# A nanobody against a TauD/TfdA-like domain protein

The site on this gammaproteobacterial TauD/TfdA-like domain-containing protein mixes greasy and charged chemistry. Exposed leucine, methionine, proline and tryptophan sit beside glutamate and lysine, so a binder has to cover nonpolar surface while accommodating the charges next to it.

Target sequence: MLFSAYTEESLSGIGHVVQDIEQVNKYTDGLRERISGLFKSAESRFGVSFSVPSGSYFQIEGPFGLVRANLVYANEGNGTFGRVVLRKHTLDEQGREAWPEIWAFRILKDGDILMGDNGPRLHNSGNTPDEHRNVATQPLVESIVLSAMKPR

Starting nanobody: QVQLQESGGGLVQAGGSLRLSCAASGNTDSIDVMGWYRQAPGKEREFVASIFINGFTFYADSVKGRFTISRDNAKNTVYLQMNSLKPEDTAVYYCAVIKFSSRWGGDLYLYWGQGTQVTVSS

Folding the sequences together gives this model.
Amino acid sequence: MLFSAYTEESLSGIGHVVQDIEQVNKYTDGLRERISGLFKSAESRFGVSFSVPSGSYFQIEGPFGLVRANLVYANEGNGTFGRVVLRKHTLDEQGREAWPEIWAFRILKDGDILMGDNGPRLHNSGNTPDEHRNVATQPLVESIVLSAMKPR
Amino acid sequence: QVQLQESGGGLVQAGGSLRLSCAASGNTDSIDVMGWYRQAPGKEREFVASIFINGFTFYADSVKGRFTISRDNAKNTVYLQMNSLKPEDTAVYYCAVIKFSSRWGGDLYLYWGQGTQVTVSS
């Protein structure tokens, strides 16, 4: 998805943000496809289903319950990145729905993945074949499942 | 700060069995996932199997039914029982560990072992 806000002078200050988002977006669909593929190849072992509801990056459901992932964009001093926020469906004391954040990972503008906000970097570039990309995605899938299962 | 040492590799005839072990040492509190990857010459490293601290497991389709992963949480050791071995199972097998810094989440760490060679002759 592109942000499209254009006047000749107003764009100079926001151009880096839009450009960074466009770079991140080059990698988002491919990463989701690989995550989906890893869940499909191991689906029966987890009892976990994978889907892509409208408005979400993905969703998983399993013995741990329902977890929804949403892609947002954030900026820090070194630029704009995608942050995939995982939220788990739960009920509060009054039986009302709540969606606390349980974990997150980042999609960087060079295509690499940061597991958590400060965790290991995984190489996930889509522009040049990287024979390690599929191996890097398996630990991400395991970390997603682990975060869904962690005790309170 | 986590060190991983694989053992149990070797040469075996097709149809045979091997059992791999990987012991974790150092800062081993709260090791959440332990697993095995493999890499044949000239190929990318691929996932084999993993096991969560609560006993949940992942297997690659190529090894399902032939390989069994298990762990001893008290010893921080993961095992891979490999049965009905085929020449295409020939690879260096690497142990991997995923650990969060706390039970509430926090920083995530990924550690790799040095590998152990498995050779399956036809």
């Amino acid at each position: 998805m592109l942000f499209s806000a254009y006047t000749e002078e107003s764009l100079s200050g926001i151009g880096h943000v839009v450009q960074d988002i466009e770079q991140v977006n080059k990698y988002t669909d491919g990463l989701r496809e690989r995550i989906s593929g890893l869940f499909k190849s191991a689906e029966s072992r987890f009892g976990v289903s994978f889907s892509v509801p409208s408005g979400s990056y993905f969703q998983i459901e399993g013995p741990f319950g329902l977890v929804r992932a949403n892609l947002v964009y954030a900026n820090e001093g070194n630029g704009t990145f995608g942050r995939v926020v995982l939220r788990k469906h739960t009920l509060d004391e009054q039986g009302r729905e709540a969606w606390p954040e349980i974990w997150a990972f980042r999609i960087l503008k060079d295509g690499d993945i940061l597991m958590g906000d400060n965790g290991p970097r995984l190489h996930n570039s889509g522009n040049t074949p990287d024979e390690h990309r599929n191996v890097a995605t398996q630990p991400l899938v395991e970390s997603i499942v682990l975060s869904a299962m962690k005790p309170r | 700060q986590v060190q991983l040492q694989e053992s149990g590799g070797g040469l075996v005839q097709a149809g045979g069995s091997l059992r791999l072990s990987c012991a974790a040492s150092g800062n081993t509190d709260s090791i959440d996932v332990m697993g095995w990857y493999r890499q044949a010459p000239g190929k990318e490293r691929e996932f084999v199997a993993s096991i969560f601290i609560n006993g949940f497991t992942f297997y690659a389709d190529s090894v399902k039914g032939r390989f069994t992963i298990s762990r001893d949480n008290a010893k921080n050791t993961v095992y891979l029982q490999m049965n009905s071995l085929k020449p295409e199972d020939t690879a260096v097998y690497y142990c991997a560990v995923i650990k969060f810094s706390s039970r509430w989440g926090g920083d995530l760490y990924l550690y790799w072992g040095q590998g152990t060679q498995v050779t399956v002759s036809s």

Residues are numbered sequentially along each chain, without an antibody numbering scheme. All structures and binding outcomes here are computed rather than measured. Each step modifies the reference, the best design so far, and is compared with it.

## Nonpolar contacts of CDR3 and CDR2

Step 1 puts glutamine in place of Leu108, a CDR3 residue lying against the target's Trp103, Met115 and Pro120. The predicted consequence for complex formation is a large loss. The variant has no reliable docking position, probably because a polar amide suits this greasy patch poorly.

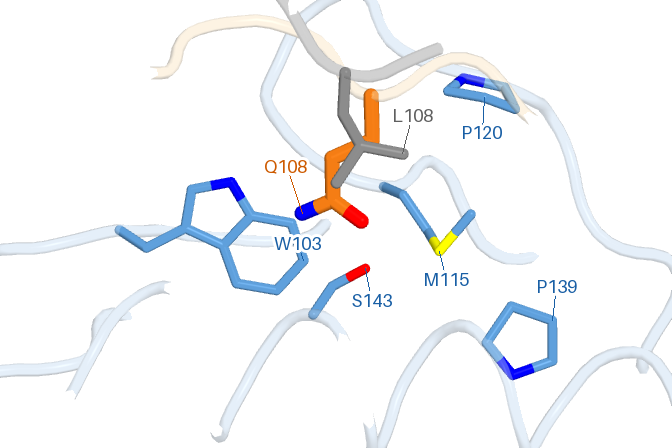
Glutamine in place of Leu108, overlaid near target Trp103, Met115 and Pro120, with the old side chain gray, the new one orange and target residues blue. Each close-up shows one of several predicted models, with close polar atoms joined by dashes; the text counts only contacts that most of the models share.

Step 2 pairs arginine in place of Leu108 with valine in place of Phe58, whose CDR2 ring touches target Ala42, Val141 and Glu142. For this variant, the modelled interface binds far worse. Its placement is uncertain, and either the added charge or the missing ring could be responsible.

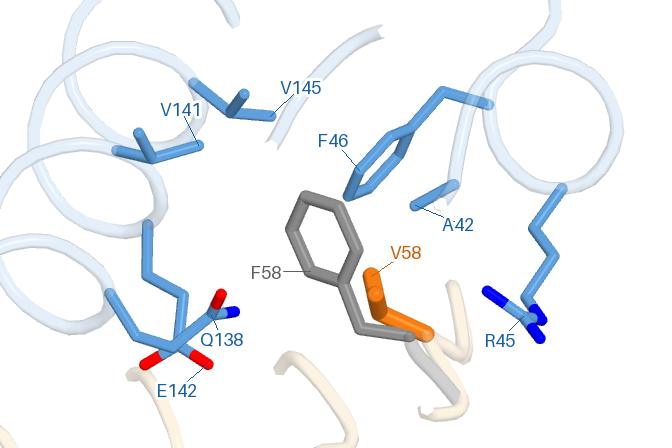
Valine in place of Phe58, overlaid near target Ala42, Val141 and Glu142.

Step 3 tries arginine alone in place of Phe58, at the same helical surface. In comparison to the reference, the binder shows a large loss of predicted affinity. No dependable complex emerges. Although arginine could in principle pair with target Glu142, the position seems to need the flat, nonpolar ring.

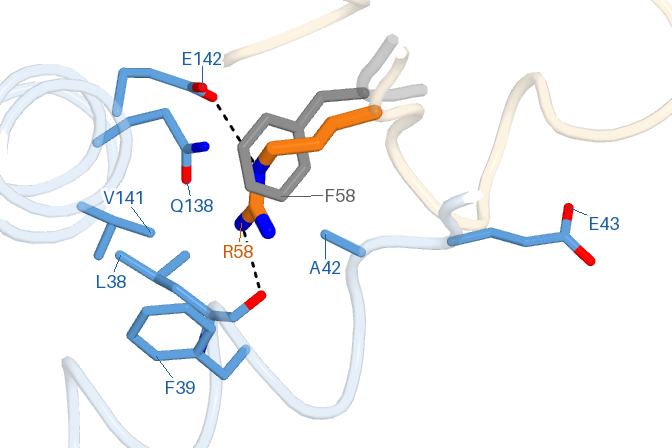
Arginine in place of Phe58, with target Ala42, Val141 and Glu142.

Step 4 puts phenylalanine in place of both Leu108 and Leu110, which share the target's Met115 and Pro120. The pair is predicted to be strongly affinity-reducing. The nanobody finds no clear position, which suggests that the rings crowd the patch, though neither can be blamed separately.

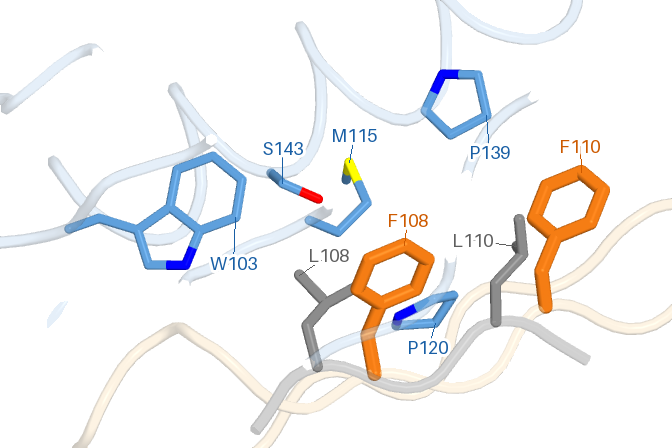
Phenylalanine in place of Leu108 and Leu110, with target Trp103, Met115 and Pro120.

Step 5 places isoleucine in place of Phe56, a CDR2 contact with target Met149. The computed effect on complex formation is a large loss. Docking becomes unreliable, perhaps because a branched aliphatic group cannot reproduce the broad face that a ring offers methionine.

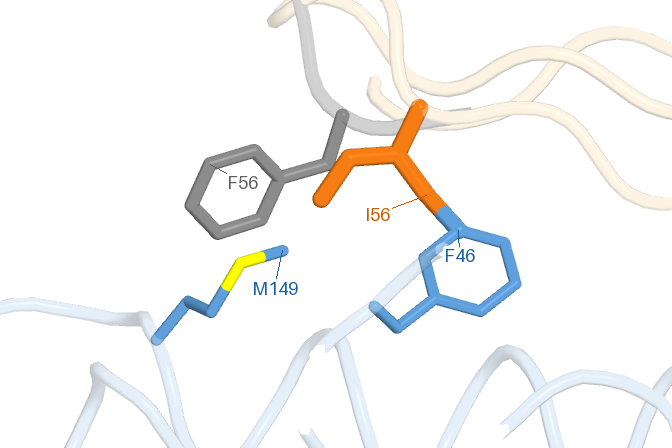
Isoleucine in place of Phe56, with target Phe46 and Met149.

## The CDR1 salt bridge and the CDR2 strand

Step 6 introduces serine in place of Asp32, the CDR1 residue that touches target Leu146 and forms a salt bridge with Lys150. The interface is expected to bind far worse. The model settles on no convincing arrangement, plausibly because a short neutral hydroxyl cannot replace the charge pair.

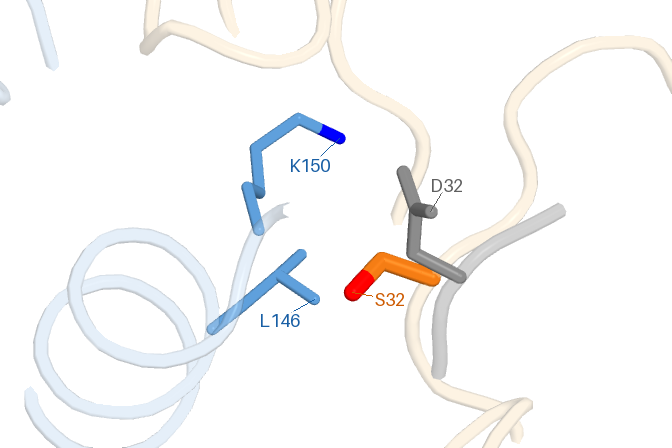
Serine in place of Asp32, overlaid near target Leu146 and Lys150.

Step 7 combines tyrosine in place of Phe58, beside target Val141 and Glu142, with glutamate in place of Tyr59, which rests on target Arg45. Against the reference, predicted affinity falls sharply. The binding position is unresolved. Both replacements bring polar groups toward an already acidic area, a possible cause that this step cannot divide between them.

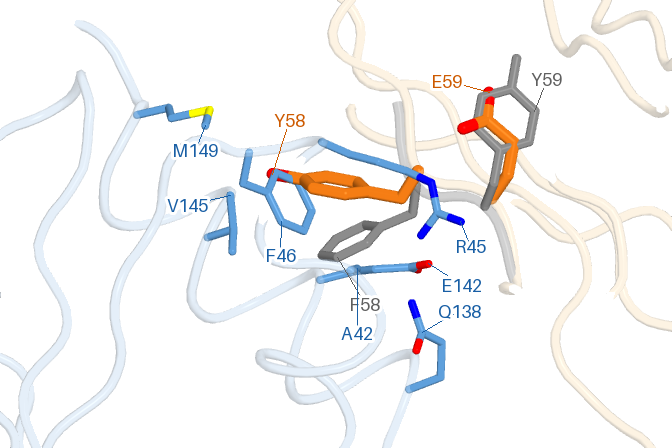
Tyrosine in place of Phe58 and glutamate in place of Tyr59, overlaid near target Ala42, Arg45 and Glu142.

Step 8 has histidine in place of Asp32, the partner of target Lys150, and valine in place of Phe100, a CDR3 ring touching target Trp103, Leu146 and Lys150. The combination is computed to be strongly affinity-reducing. No trustworthy complex results, and losing either the acid or the ring could explain that.

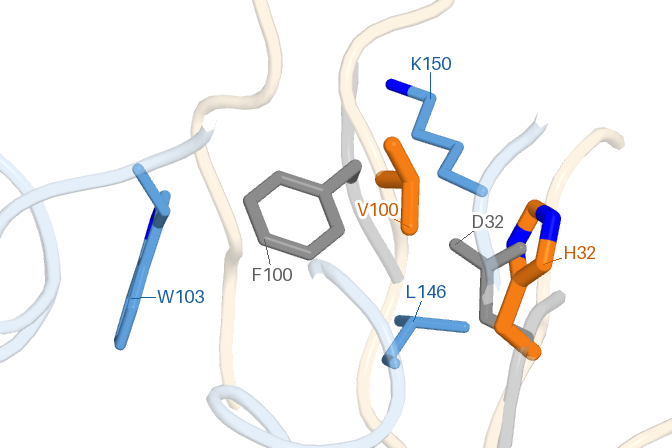
Histidine in place of Asp32 and valine in place of Phe100, with target Trp103, Leu146 and Lys150.

Step 9 puts glutamate in place of Phe58, again facing target Ala42, Val141 and Glu142. The predicted result for complex formation is a large loss, with no well-defined docking. Repulsion from Glu142 may contribute, but since arginine fares badly too, the missing nonpolar ring is the likelier common cause.

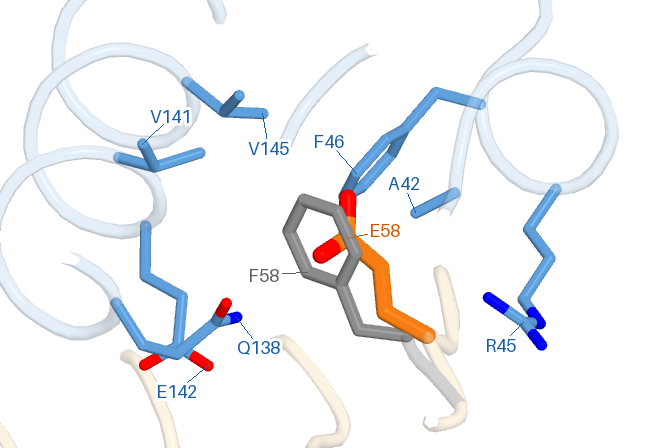
Glutamate in place of Phe58, overlaid near target Ala42, Val141 and Glu142.

## CDR3 and the surrounding contacts

Step 10 brings threonine in place of Asp107, which only grazes target Asn118, and valine in place of Leu108, on the Trp103, Met115 and Pro120 patch. For this variant, the modelled interface binds better, and it becomes the reference.

Thr107 has no consistent partner, while Val108 keeps Trp103 and Pro120. The binder's Val33 and Ile98 now reach target Glu142, and its Trp104 gains a backbone hydrogen bond to target Arg152, while Tyr59 leaves target Arg45. A smaller nonpolar side chain may let the loop settle differently, but removing the aspartate could matter as much.

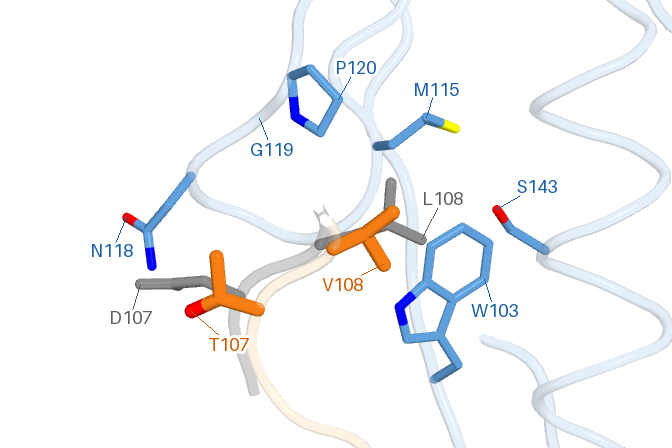
Threonine in place of Asp107 and valine in place of Leu108, with target Trp103, Asn118 and Pro120.

Step 11 sets serine in place of Thr57, which hydrogen-bonds to the backbone of target Glu43, and phenylalanine in place of Tyr59, now lying against that glutamate. Compared with the reference, predicted affinity is about the same, and neither replacement is kept. Ser57 bonds to Glu43 backbone to backbone, and Phe59 only brushes target Ser41 and Glu43. This edge appears to tolerate conservative changes.

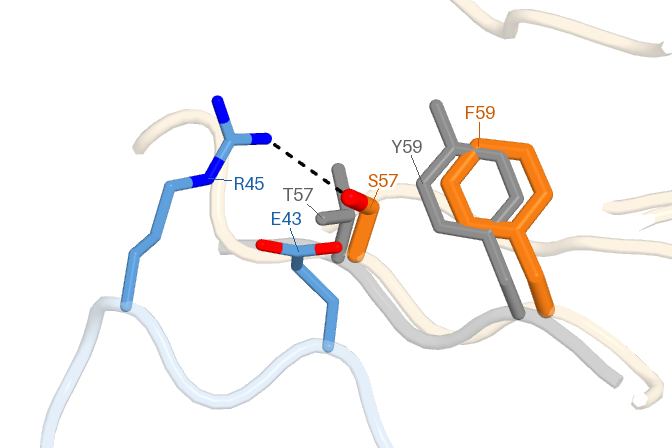
Serine in place of Thr57 and phenylalanine in place of Tyr59, with target Glu43 and Arg45.

Step 12 uses lysine in place of Val33, a CDR1 contact with target Glu142 and Leu146, and tyrosine in place of Val108, next to target Trp103 and Pro120. The prediction marks the pair as strongly affinity-reducing. The complex is poorly defined. Either a long charged chain or a bulky ring might overfill the space that valine occupies.

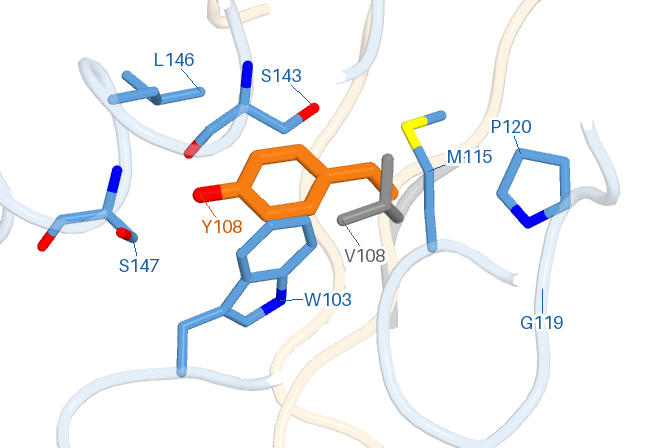
Tyrosine in place of Val108, overlaid near target Trp103, Met115 and Pro120.

Step 13 puts leucine in place of Phe56, which now touches target Ser44, Phe46, Val145 and Met149. The modelled consequence for complex formation is a large loss. As with isoleucine, no credible placement is found, so hydrophobicity without the ring seems insufficient here.

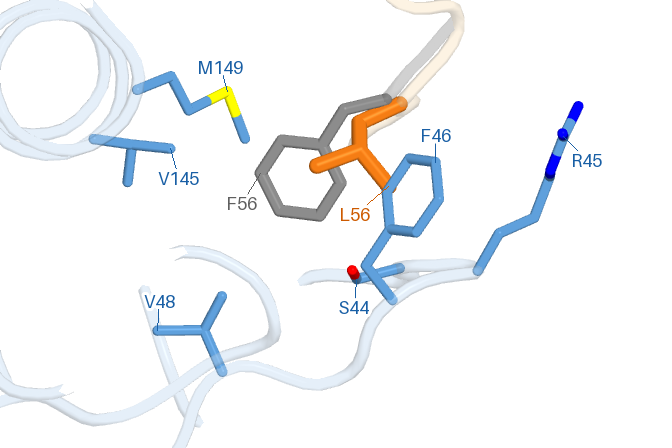
Leucine in place of Phe56, overlaid near target Phe46, Val145 and Met149.

Step 14 tries tryptophan in place of Leu110, which sits against target Pro120 and Pro139. This interface is predicted to bind far worse. Its geometry is uncertain, and the indole is probably too large for the space by the prolines.

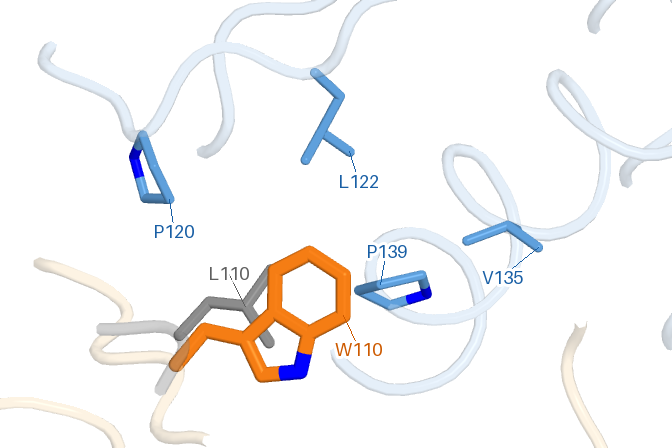
Tryptophan in place of Leu110, with target Pro120, Leu122 and Pro139.

## CDR3 near the target's C-terminus

Step 15 introduces methionine in place of Trp104, which touches target Pro151 and makes a backbone hydrogen bond to Arg152. Relative to the reference, the binder gains predicted affinity, and the replacement is carried forward.

Met104 itself holds no steady contact. The binder's Phe100 adds target Ser147 and a backbone hydrogen bond to Lys150, and its Gly106 backbone bonds to target Trp103. Contacts of binder Glu44 with target His132 and of binder Leu110 with target Pro139 disappear. The benefit looks indirect, perhaps a reseating of CDR3 once the indole is gone.

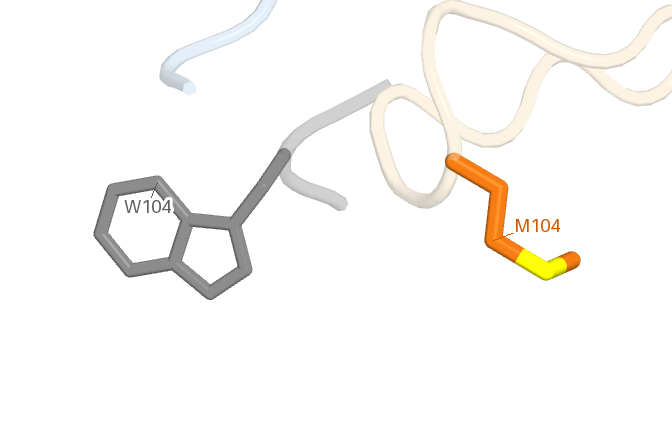
Methionine in place of Trp104, with the old binder overlaid on the new pose and no target residue close enough to draw.

Step 16 places isoleucine in place of Phe100, which meets target Trp103, Leu146, Ser147 and Lys150. The replacement is expected to be strongly affinity-reducing. Ile100 still touches Trp103, Leu146 and Lys150, but loses Ser147 and the backbone hydrogen bond. The ring likely both fills this space and positions the main chain.

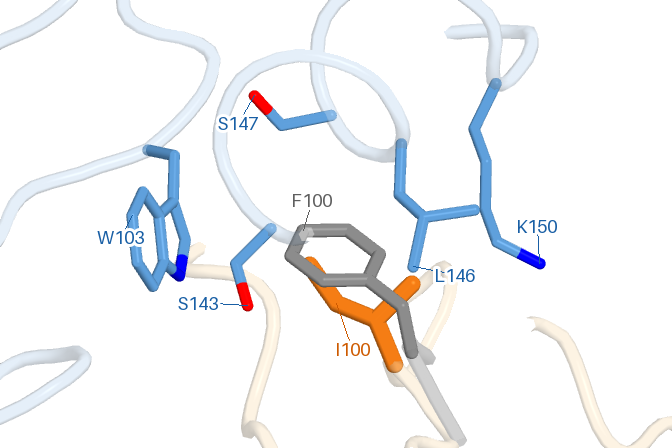
Isoleucine in place of Phe100, with target Trp103, Leu146, Ser147 and Lys150.

Step 17 combines threonine in place of Asp32, salt-bridged to target Lys150, with tryptophan in place of Val108, on target Trp103, Met115 and Pro120. The computed effect on complex formation is a large loss, without a reliable docking position. Charge loss and excess bulk both fit earlier steps and cannot be separated here.

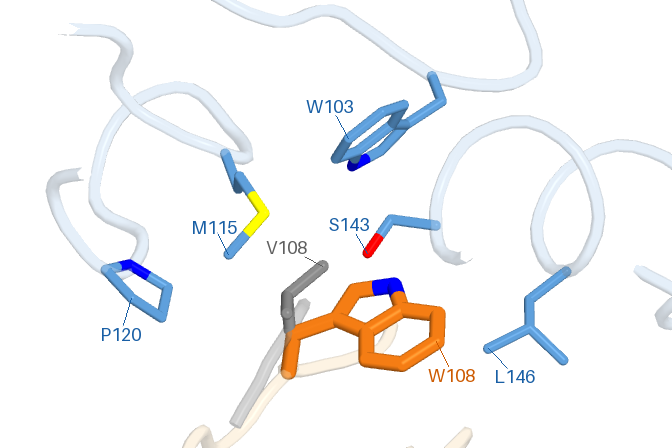
Tryptophan in place of Val108, overlaid near target Trp103, Met115 and Pro120.

Step 18 puts threonine in place of Ser102, which hydrogen-bonds to the backbone of target Pro151. The variant's interface is predicted to bind better, making it the reference. Thr102 gives up that bond and leans against target Lys150, possibly because its extra methyl group suits the lysine's aliphatic stem.

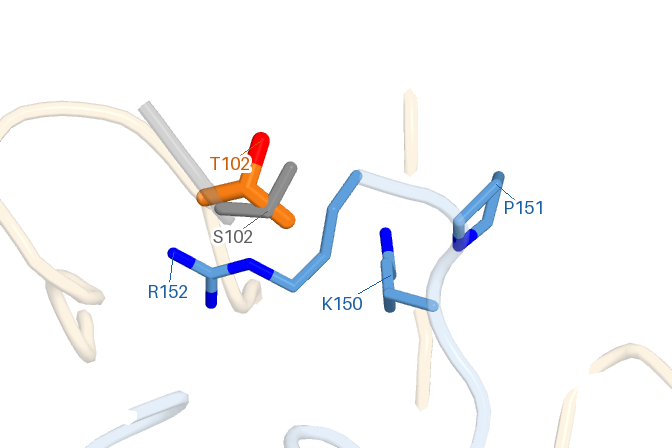
Threonine in place of Ser102, with target Lys150, Pro151 and Arg152.

## The interface as a whole

The best design carries Thr102, Met104, Thr107 and Val108, all in CDR3. Its interface is modelled with confidence, and it is predicted to bind far better than the starting nanobody.

Final sequence: QVQLQESGGGLVQAGGSLRLSCAASGNTDSIDVMGWYRQAPGKEREFVASIFINGFTFYADSVKGRFTISRDNAKNTVYLQMNSLKPEDTAVYYCAVIKFSTRMGGTVYLYWGQGTQVTVSS

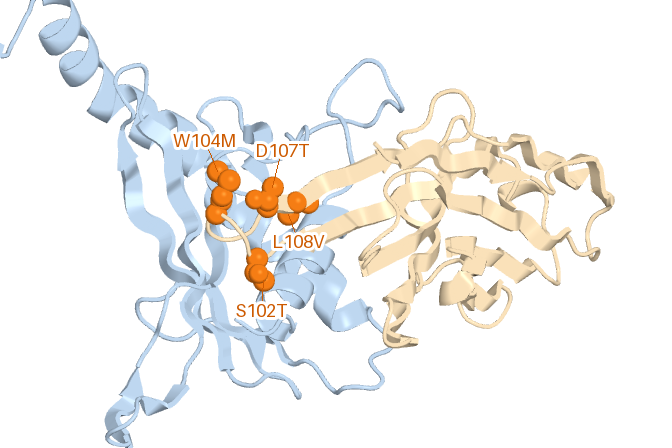
The whole final complex, with the target pale blue, the binder pale orange and side chains that differ from the start as orange spheres.

The predictions favor a binder with three phenylalanines: Phe56 by the target's Ser44 and Phe46, Phe58 over Ala42 and Val141, and Phe100 among Trp103, Leu146 and Lys150. They also favor an aspartate at binder position 32 to pair with Lys150. The target's Trp103, Met115 and Pro120 patch appears to want modest aliphatic side chains, here Val108 (tested only alongside Thr107) and Leu110. Near the target's C-terminus, the models prefer threonine at binder position 102 and methionine over tryptophan at 104, while 57 and 59 accept conservative changes.

On the same evidence, the replacements to avoid are aliphatic substitutes for the three rings, charges at 58, removal of the acid at 32, polar groups at 108, and bulky aromatics at 108 or 110.